Shaping a nanobody against a bacterial methyltransferase

The surface covered by this nanobody lay on a methyltransferase family protein from Bacillaceae, where a helix, several strands and a proline-containing loop formed a hydrophobic patch bordered by charged residues. All structures and outcomes here were computed, and no binding was measured.

Target sequence: MGGHRFKPEKASKLLDPKRYELLQPEKMVREFGIQKEDMVADLGAGNGFFTLPMALYAKKVFAVDIEPKMLELLKERASEQGIENVQLIESDLDHIRLEDDSVDKALAAFVLHEVPNLERTLTEIKRILKPNGTLLIIEWEAVESEMGPPIHERIASDVLAAKAKEHGFTVEMIHPHPSFYVLVAK

Starting nanobody, numbered sequentially rather than by an antibody scheme: QVQLQESGGGLVQAGGSLRLSCTASGRTFLIASMGWFRQAPGKDREFVAAISWYDGITDNAGSVKGRFTISRDNAKNTVYLQMNSLKPEDTAVYYCAAGSEYLVRTESEVDYWGQGTQVTVSS

In the binder's CDR1, Arg27 formed a salt bridge with target Glu172, Leu30 rested against the same glutamate, and Phe29 lay on the hydrophobic patch. Tyr54 in CDR2 spanned the target's helix and Pro176, while Ser100 and Tyr102 in CDR3 made backbone-to-backbone hydrogen bonds with target His175. Each trial was compared with the working design, the best sequence up to that point.

Trial 1 made the CDR3 swap Tyr102Phe, and predicted affinity decreased. Phenylalanine kept the backbone bond to target His175 and the packing against His177 and Pro178, so the contacts did not explain the value of the hydroxyl. Tyrosine stayed.

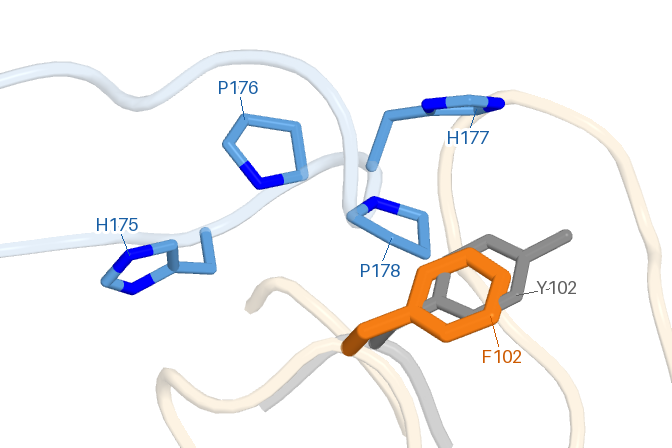
Tyr102Phe beside target His175 to Pro178, with the old side chain gray, the new one orange and target residues blue. Throughout, dashed lines are the polar contacts of just the one model drawn; only those that persist from model to model count as bonds in the text.

With Phe29Leu in trial 2, predicted affinity increased. The phenyl ring had touched target Glu31, Leu136, Ile174, Val182 and Val184. Leucine packed only against Glu31 and Val184, but its backbone now hydrogen-bonded to Glu31, as did binder Thr28. Binder Leu30 also reached target Ile174, and binder Trp53 met target Lys27. The smaller side chain may have let CDR1 settle closer, and it entered the working design.

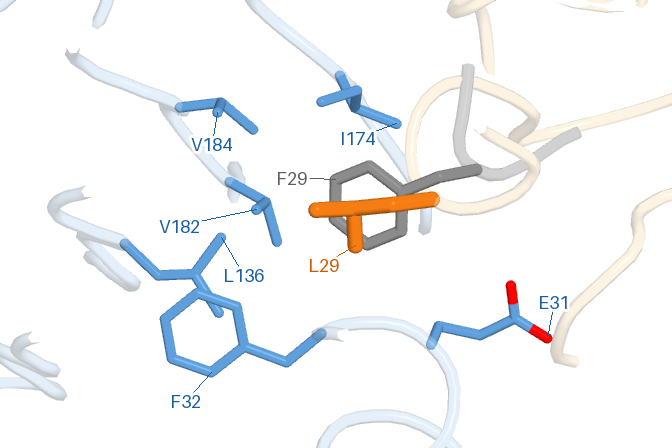
Phe29Leu among target Glu31, Leu136, Ile174, Val182 and Val184.

Trial 3, Arg27Ile, decreased predicted affinity and was dropped. Isoleucine found no lasting contact to replace the salt bridge with target Glu172, and binder Leu30 lost target Ile174, although binder Tyr102 gained target Pro176. The bridge apparently outweighed any repulsion between the arginine and nearby target Lys186.

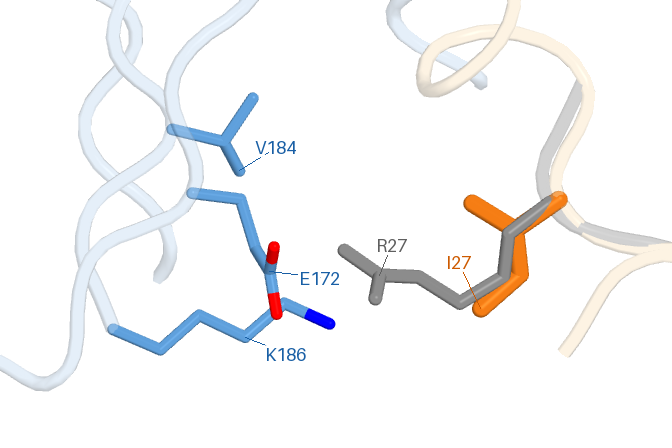
Arg27Ile near target Glu172, Val184 and Lys186.

Leu30Asn, in trial 4, brought a large decrease in predicted affinity. Leucine had packed against target Glu172 and Ile174, whereas the variant could not be placed reliably on the target. Asparagine is similar in size but polar, which suggested a need for a hydrophobic side chain here.

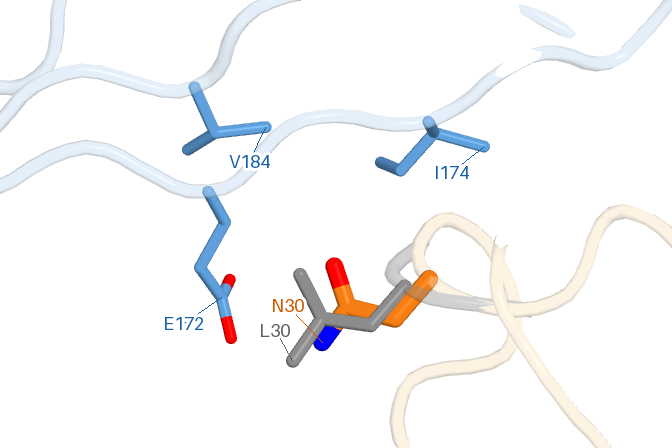
Leu30Asn beside target Glu172, Ile174 and Val184.

Trial 5 tried Ile31Tyr in CDR1, and predicted affinity decreased sharply. Either residue only grazed target Ile174. Elsewhere, binder Tyr54 gained hydrogen bonds to the backbone of target Leu22 and Leu23 and packing against Gln24. However, binder Thr28 and Leu29 lost their bonds to target Glu31, and Leu29 left target Val184. The bulky ring may have shifted the binder at the expense of CDR1.

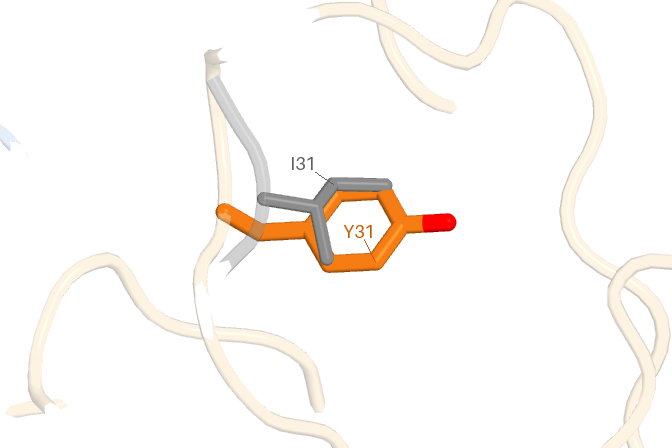
Ile31Tyr, with no target residue close enough to be drawn.

Trial 6 combined Ser52Asn and Trp53Leu in CDR2 with Ser100Ala in CDR3, and predicted affinity increased. Ser52 had hardly reached target Pro176, but the longer asparagine hydrogen-bonded to its backbone. Leu53 gave up most of the tryptophan's contact with target Lys27. Ala100 lost the serine's bond to the backbone of target Met173 while keeping its contacts with Ile174 and His175.

Binder Tyr102 also gained target Pro176, while binder Leu30 lost target Ile174 and binder Tyr54 lost its backbone bond to target Gln24. The new Asn52 bond was a plausible benefit, but no swap was tested alone. All three were carried forward.

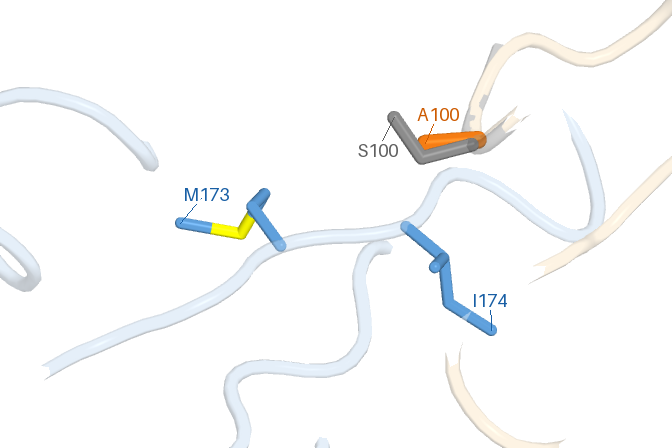
Ser100Ala beside target Met173 and Ile174.

After Arg27Leu, Leu30Tyr and Asn52Asp in trial 7, predicted affinity decreased greatly, and no dependable complex emerged. The swaps altered both residues touching target Glu172 and put a negative charge by the backbone of target Pro176. Any of these could have contributed.

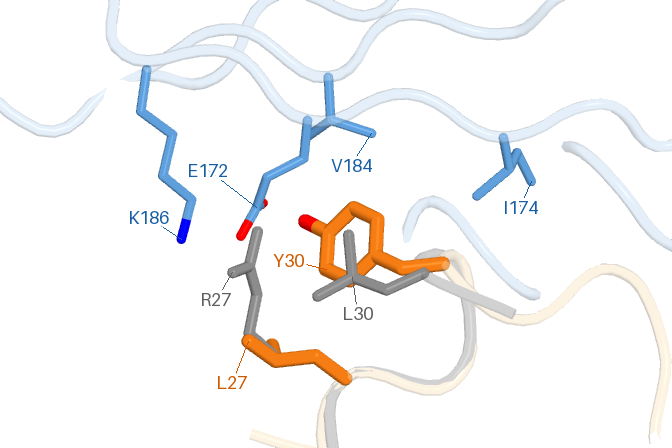
Leu30Tyr and Arg27Leu, laid onto the earlier design's pose near target Glu172, Ile174, Val184 and Lys186.

Trial 8 made the single CDR1 swap Ala32Val, with a steep decrease in predicted affinity. Alanine had lightly brushed target Ile174, His175 and Pro176, and with valine the binder's position became uncertain. There was probably too little room for a branched side chain.

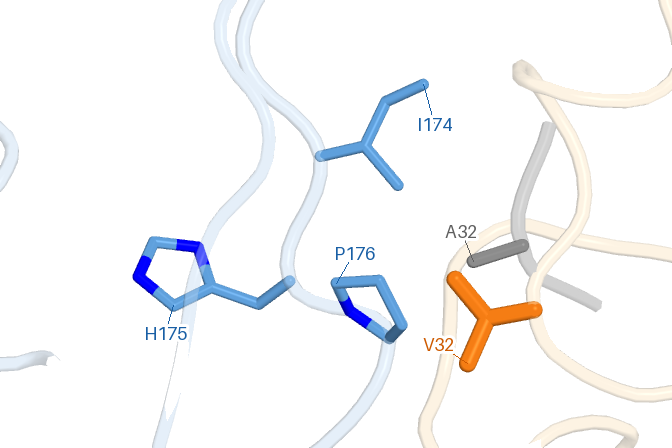
Ala32Val beside target Ile174, His175 and Pro176.

In trial 9, Leu29Lys strongly decreased predicted affinity and left no convincing binding mode. In the working design, leucine lay against target Glu31, Leu136 and Val184. Lysine might seem a partner for the glutamate, but burying its charge among hydrophobic residues was likely too costly.

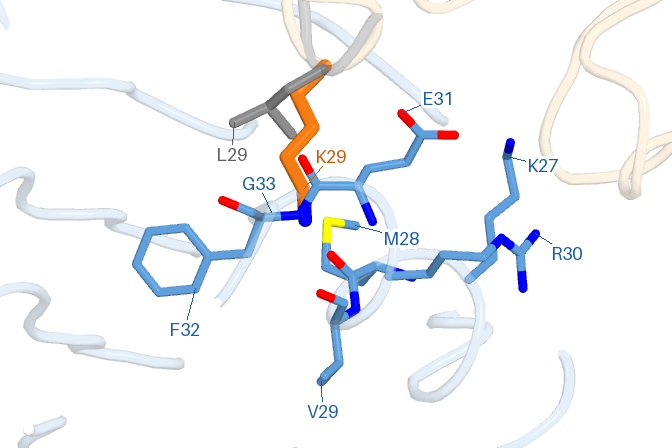
Leu29Lys, laid onto the earlier design's pose beside target Lys27 to Gly33.

Arg27Asn, Ile31Val and Ala32Leu came together in trial 10, and predicted affinity decreased markedly. The binder had no well-defined placement. Losing the salt bridge to target Glu172 and enlarging binder position 32 echoed earlier single swaps, though their shares could not be separated.

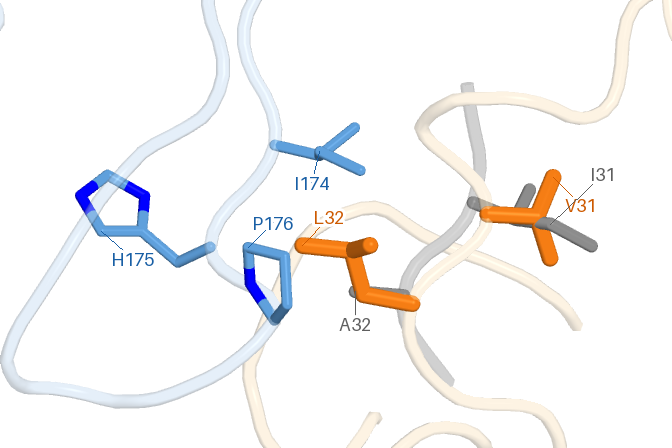
Ala32Leu and Ile31Val, laid onto the earlier design's pose by target Ile174, His175 and Pro176.

Trial 11 tested Leu29Tyr and produced a large decrease in predicted affinity. Tyrosine still touched target Glu31 and Val184 and added a hydrogen bond to Lys186, but lacked the backbone bond to Glu31 and the contact with Leu136. The binder's framework residue Asn74 also lost target Lys27. One new polar contact apparently could not repay a poorer fit.

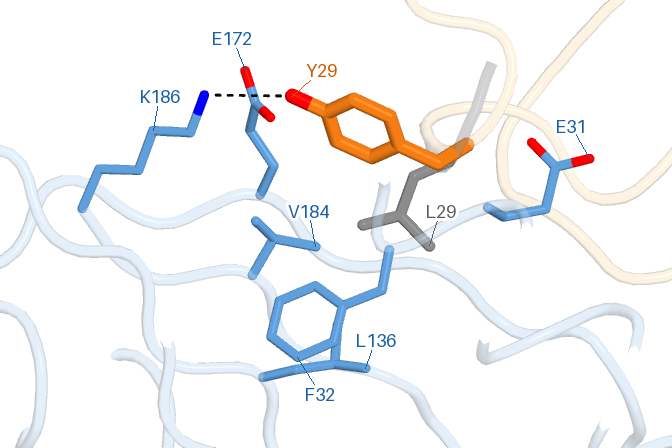
Leu29Tyr among target Glu31, Leu136, Val184 and Lys186.

Gly99Ala, in trial 12, left predicted affinity essentially unchanged. Neither version of this CDR3 residue held a contact with the target, although neighboring Ala100 lost its packing against target Ile174. The working design kept glycine.

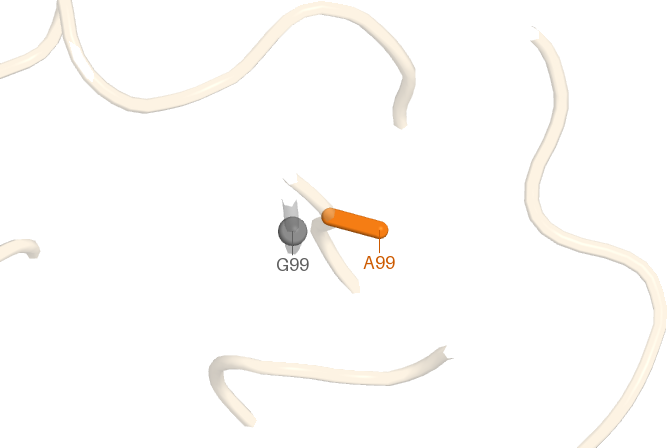
Gly99Ala, with no target residue near enough to be drawn.

Trial 13 joined Leu30Arg, Leu53Arg and Asp55Ala, and predicted affinity decreased sharply, with no trustworthy arrangement of the complex. Leu30 had packed against target Glu172, while Leu53 and Asp55 only skimmed target Lys27 and His177, respectively. Lost hydrophobic packing or repulsion between Arg53 and the target lysine might have been responsible.

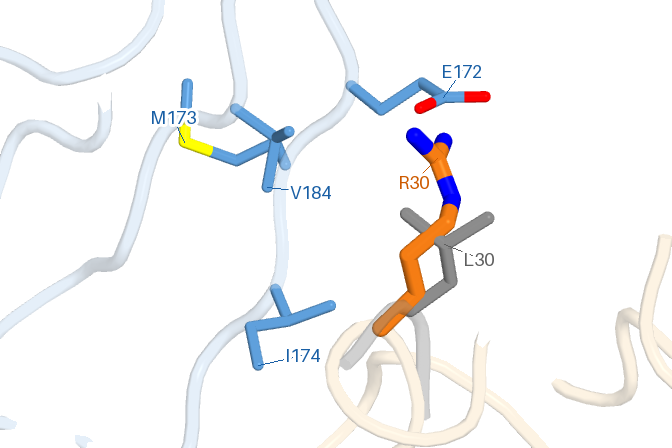
Leu30Arg, laid onto the earlier design's pose near target Glu172, Met173, Ile174 and Val184.

With Thr28Asn, Leu29Trp and Ala100Phe in trial 14, predicted affinity decreased greatly. The variant could not be positioned with confidence. It replaced a hydrogen-bond partner of target Glu31 and introduced two large rings, which may have crowded the sites at target Val184 and Ile174.

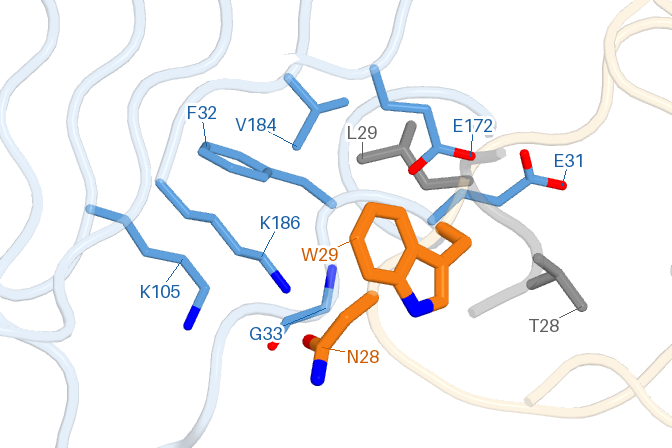
Leu29Trp and Thr28Asn near target Glu31, Phe32, Val184 and Lys186.

Trial 15 comprised Leu29Phe, Asn52Ile and Tyr54Trp, and the decrease in predicted affinity was large. No reliable complex was found. Phe29 had been accommodated at the start, so it was unlikely to be the whole cause. Ile52 had no side-chain donor for the backbone of target Pro176, and Trp54 enlarged a ring already nestled among target Gln24, Lys27, Met28 and Pro176.

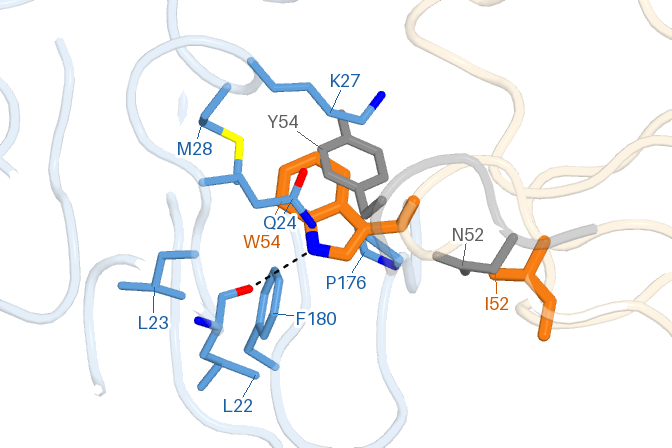
Tyr54Trp and Asn52Ile near target Gln24, Lys27, Met28 and Pro176.

Trial 16 comprised Asp55Asn, Ala100Ser and Glu101Gln, which together increased predicted affinity. The restored serine regained its hydrogen bond to the backbone of target Met173 and kept the contacts with Ile174 and His175. Binder positions 55 and 101 still only brushed target His177 and His175, respectively, but each shed a negative charge. The extra bond, the change in charge or both could have helped, and all three swaps joined the working design.

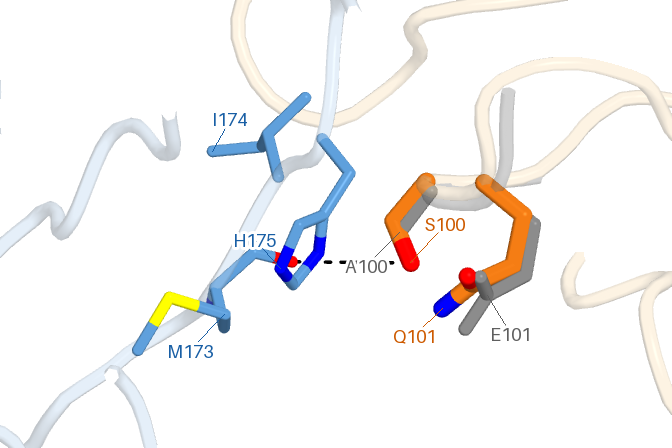
Ala100Ser and Glu101Gln beside target Met173, Ile174 and His175.

Leu30Ser, Asn52Glu and Ser100Tyr, in trial 17, decreased predicted affinity steeply and left the binding mode unresolved. Possible causes included reduced packing against target Glu172, an acid facing the backbone of target Pro176, and a bulky ring where serine had bonded to target Met173.

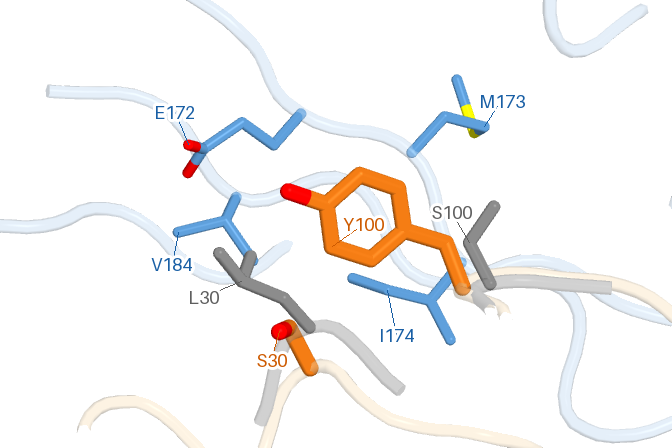
Ser100Tyr and Leu30Ser, laid onto the earlier design's pose by target Glu172, Met173, Ile174 and Val184.

Trial 18 introduced Arg27Tyr, Ala32Thr and Asn52Val, and predicted affinity decreased substantially. The binder's placement was again uncertain. The swaps removed the side chains that had bonded to target Glu172 and Pro176 and put a branched residue at binder position 32, all plausible costs.

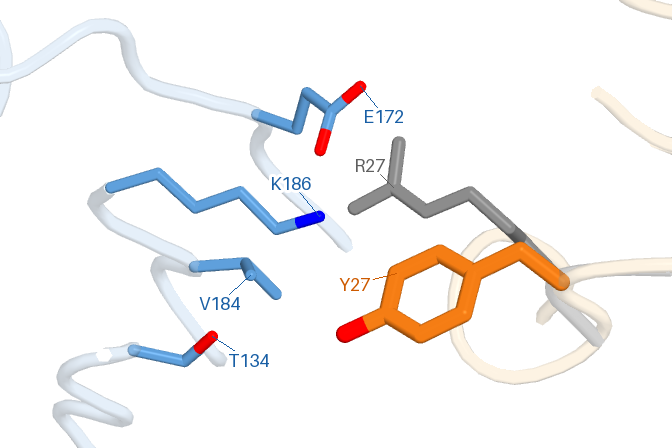
Arg27Tyr, laid onto the earlier design's pose near target Thr134, Glu172, Val184 and Lys186.

The best design overall came from trial 16 and differed from the start by Phe29Leu, Ser52Asn, Trp53Leu, Asp55Asn and Glu101Gln. Its interface was modelled with confidence, and its predicted affinity was far above that of the starting nanobody.

Final sequence: QVQLQESGGGLVQAGGSLRLSCTASGRTLLIASMGWFRQAPGKDREFVAAINLYNGITDNAGSVKGRFTISRDNAKNTVYLQMNSLKPEDTAVYYCAAGSQYLVRTESEVDYWGQGTQVTVSS

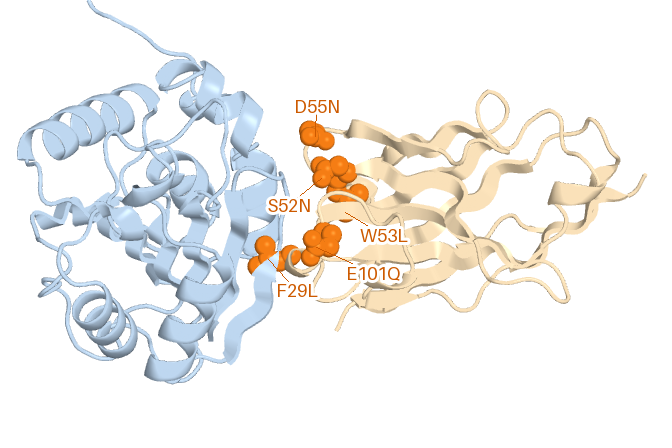
The whole final complex, with the target pale blue, the binder pale orange and side chains that differ from the start as orange spheres.

Against this target, the predictions favored a CDR1 with arginine at 27 to pair with target Glu172 and a hydrophobic leucine at 30 beside it. At 29 they preferred leucine to aromatic or charged residues, with its backbone and binder Thr28 hydrogen-bonding to target Glu31. In CDR2, the favored design used Asn52 to reach the backbone of target Pro176 and Tyr54 to cover the helix. In CDR3, a small residue at 100 and tyrosine at 102 held the backbone of target His175. Serine at 100 and neutral amides at 55 and 101 were supported only as a group, and Asn52 likewise arrived with other swaps.

The predictions disfavored losing the salt bridge, placing polar or charged side chains at binder positions 29 and 30, and adding bulk at 31 or 32, even though those two positions scarcely touched the target. Aromatic rings at 100 also fared poorly, but were tried only in combinations.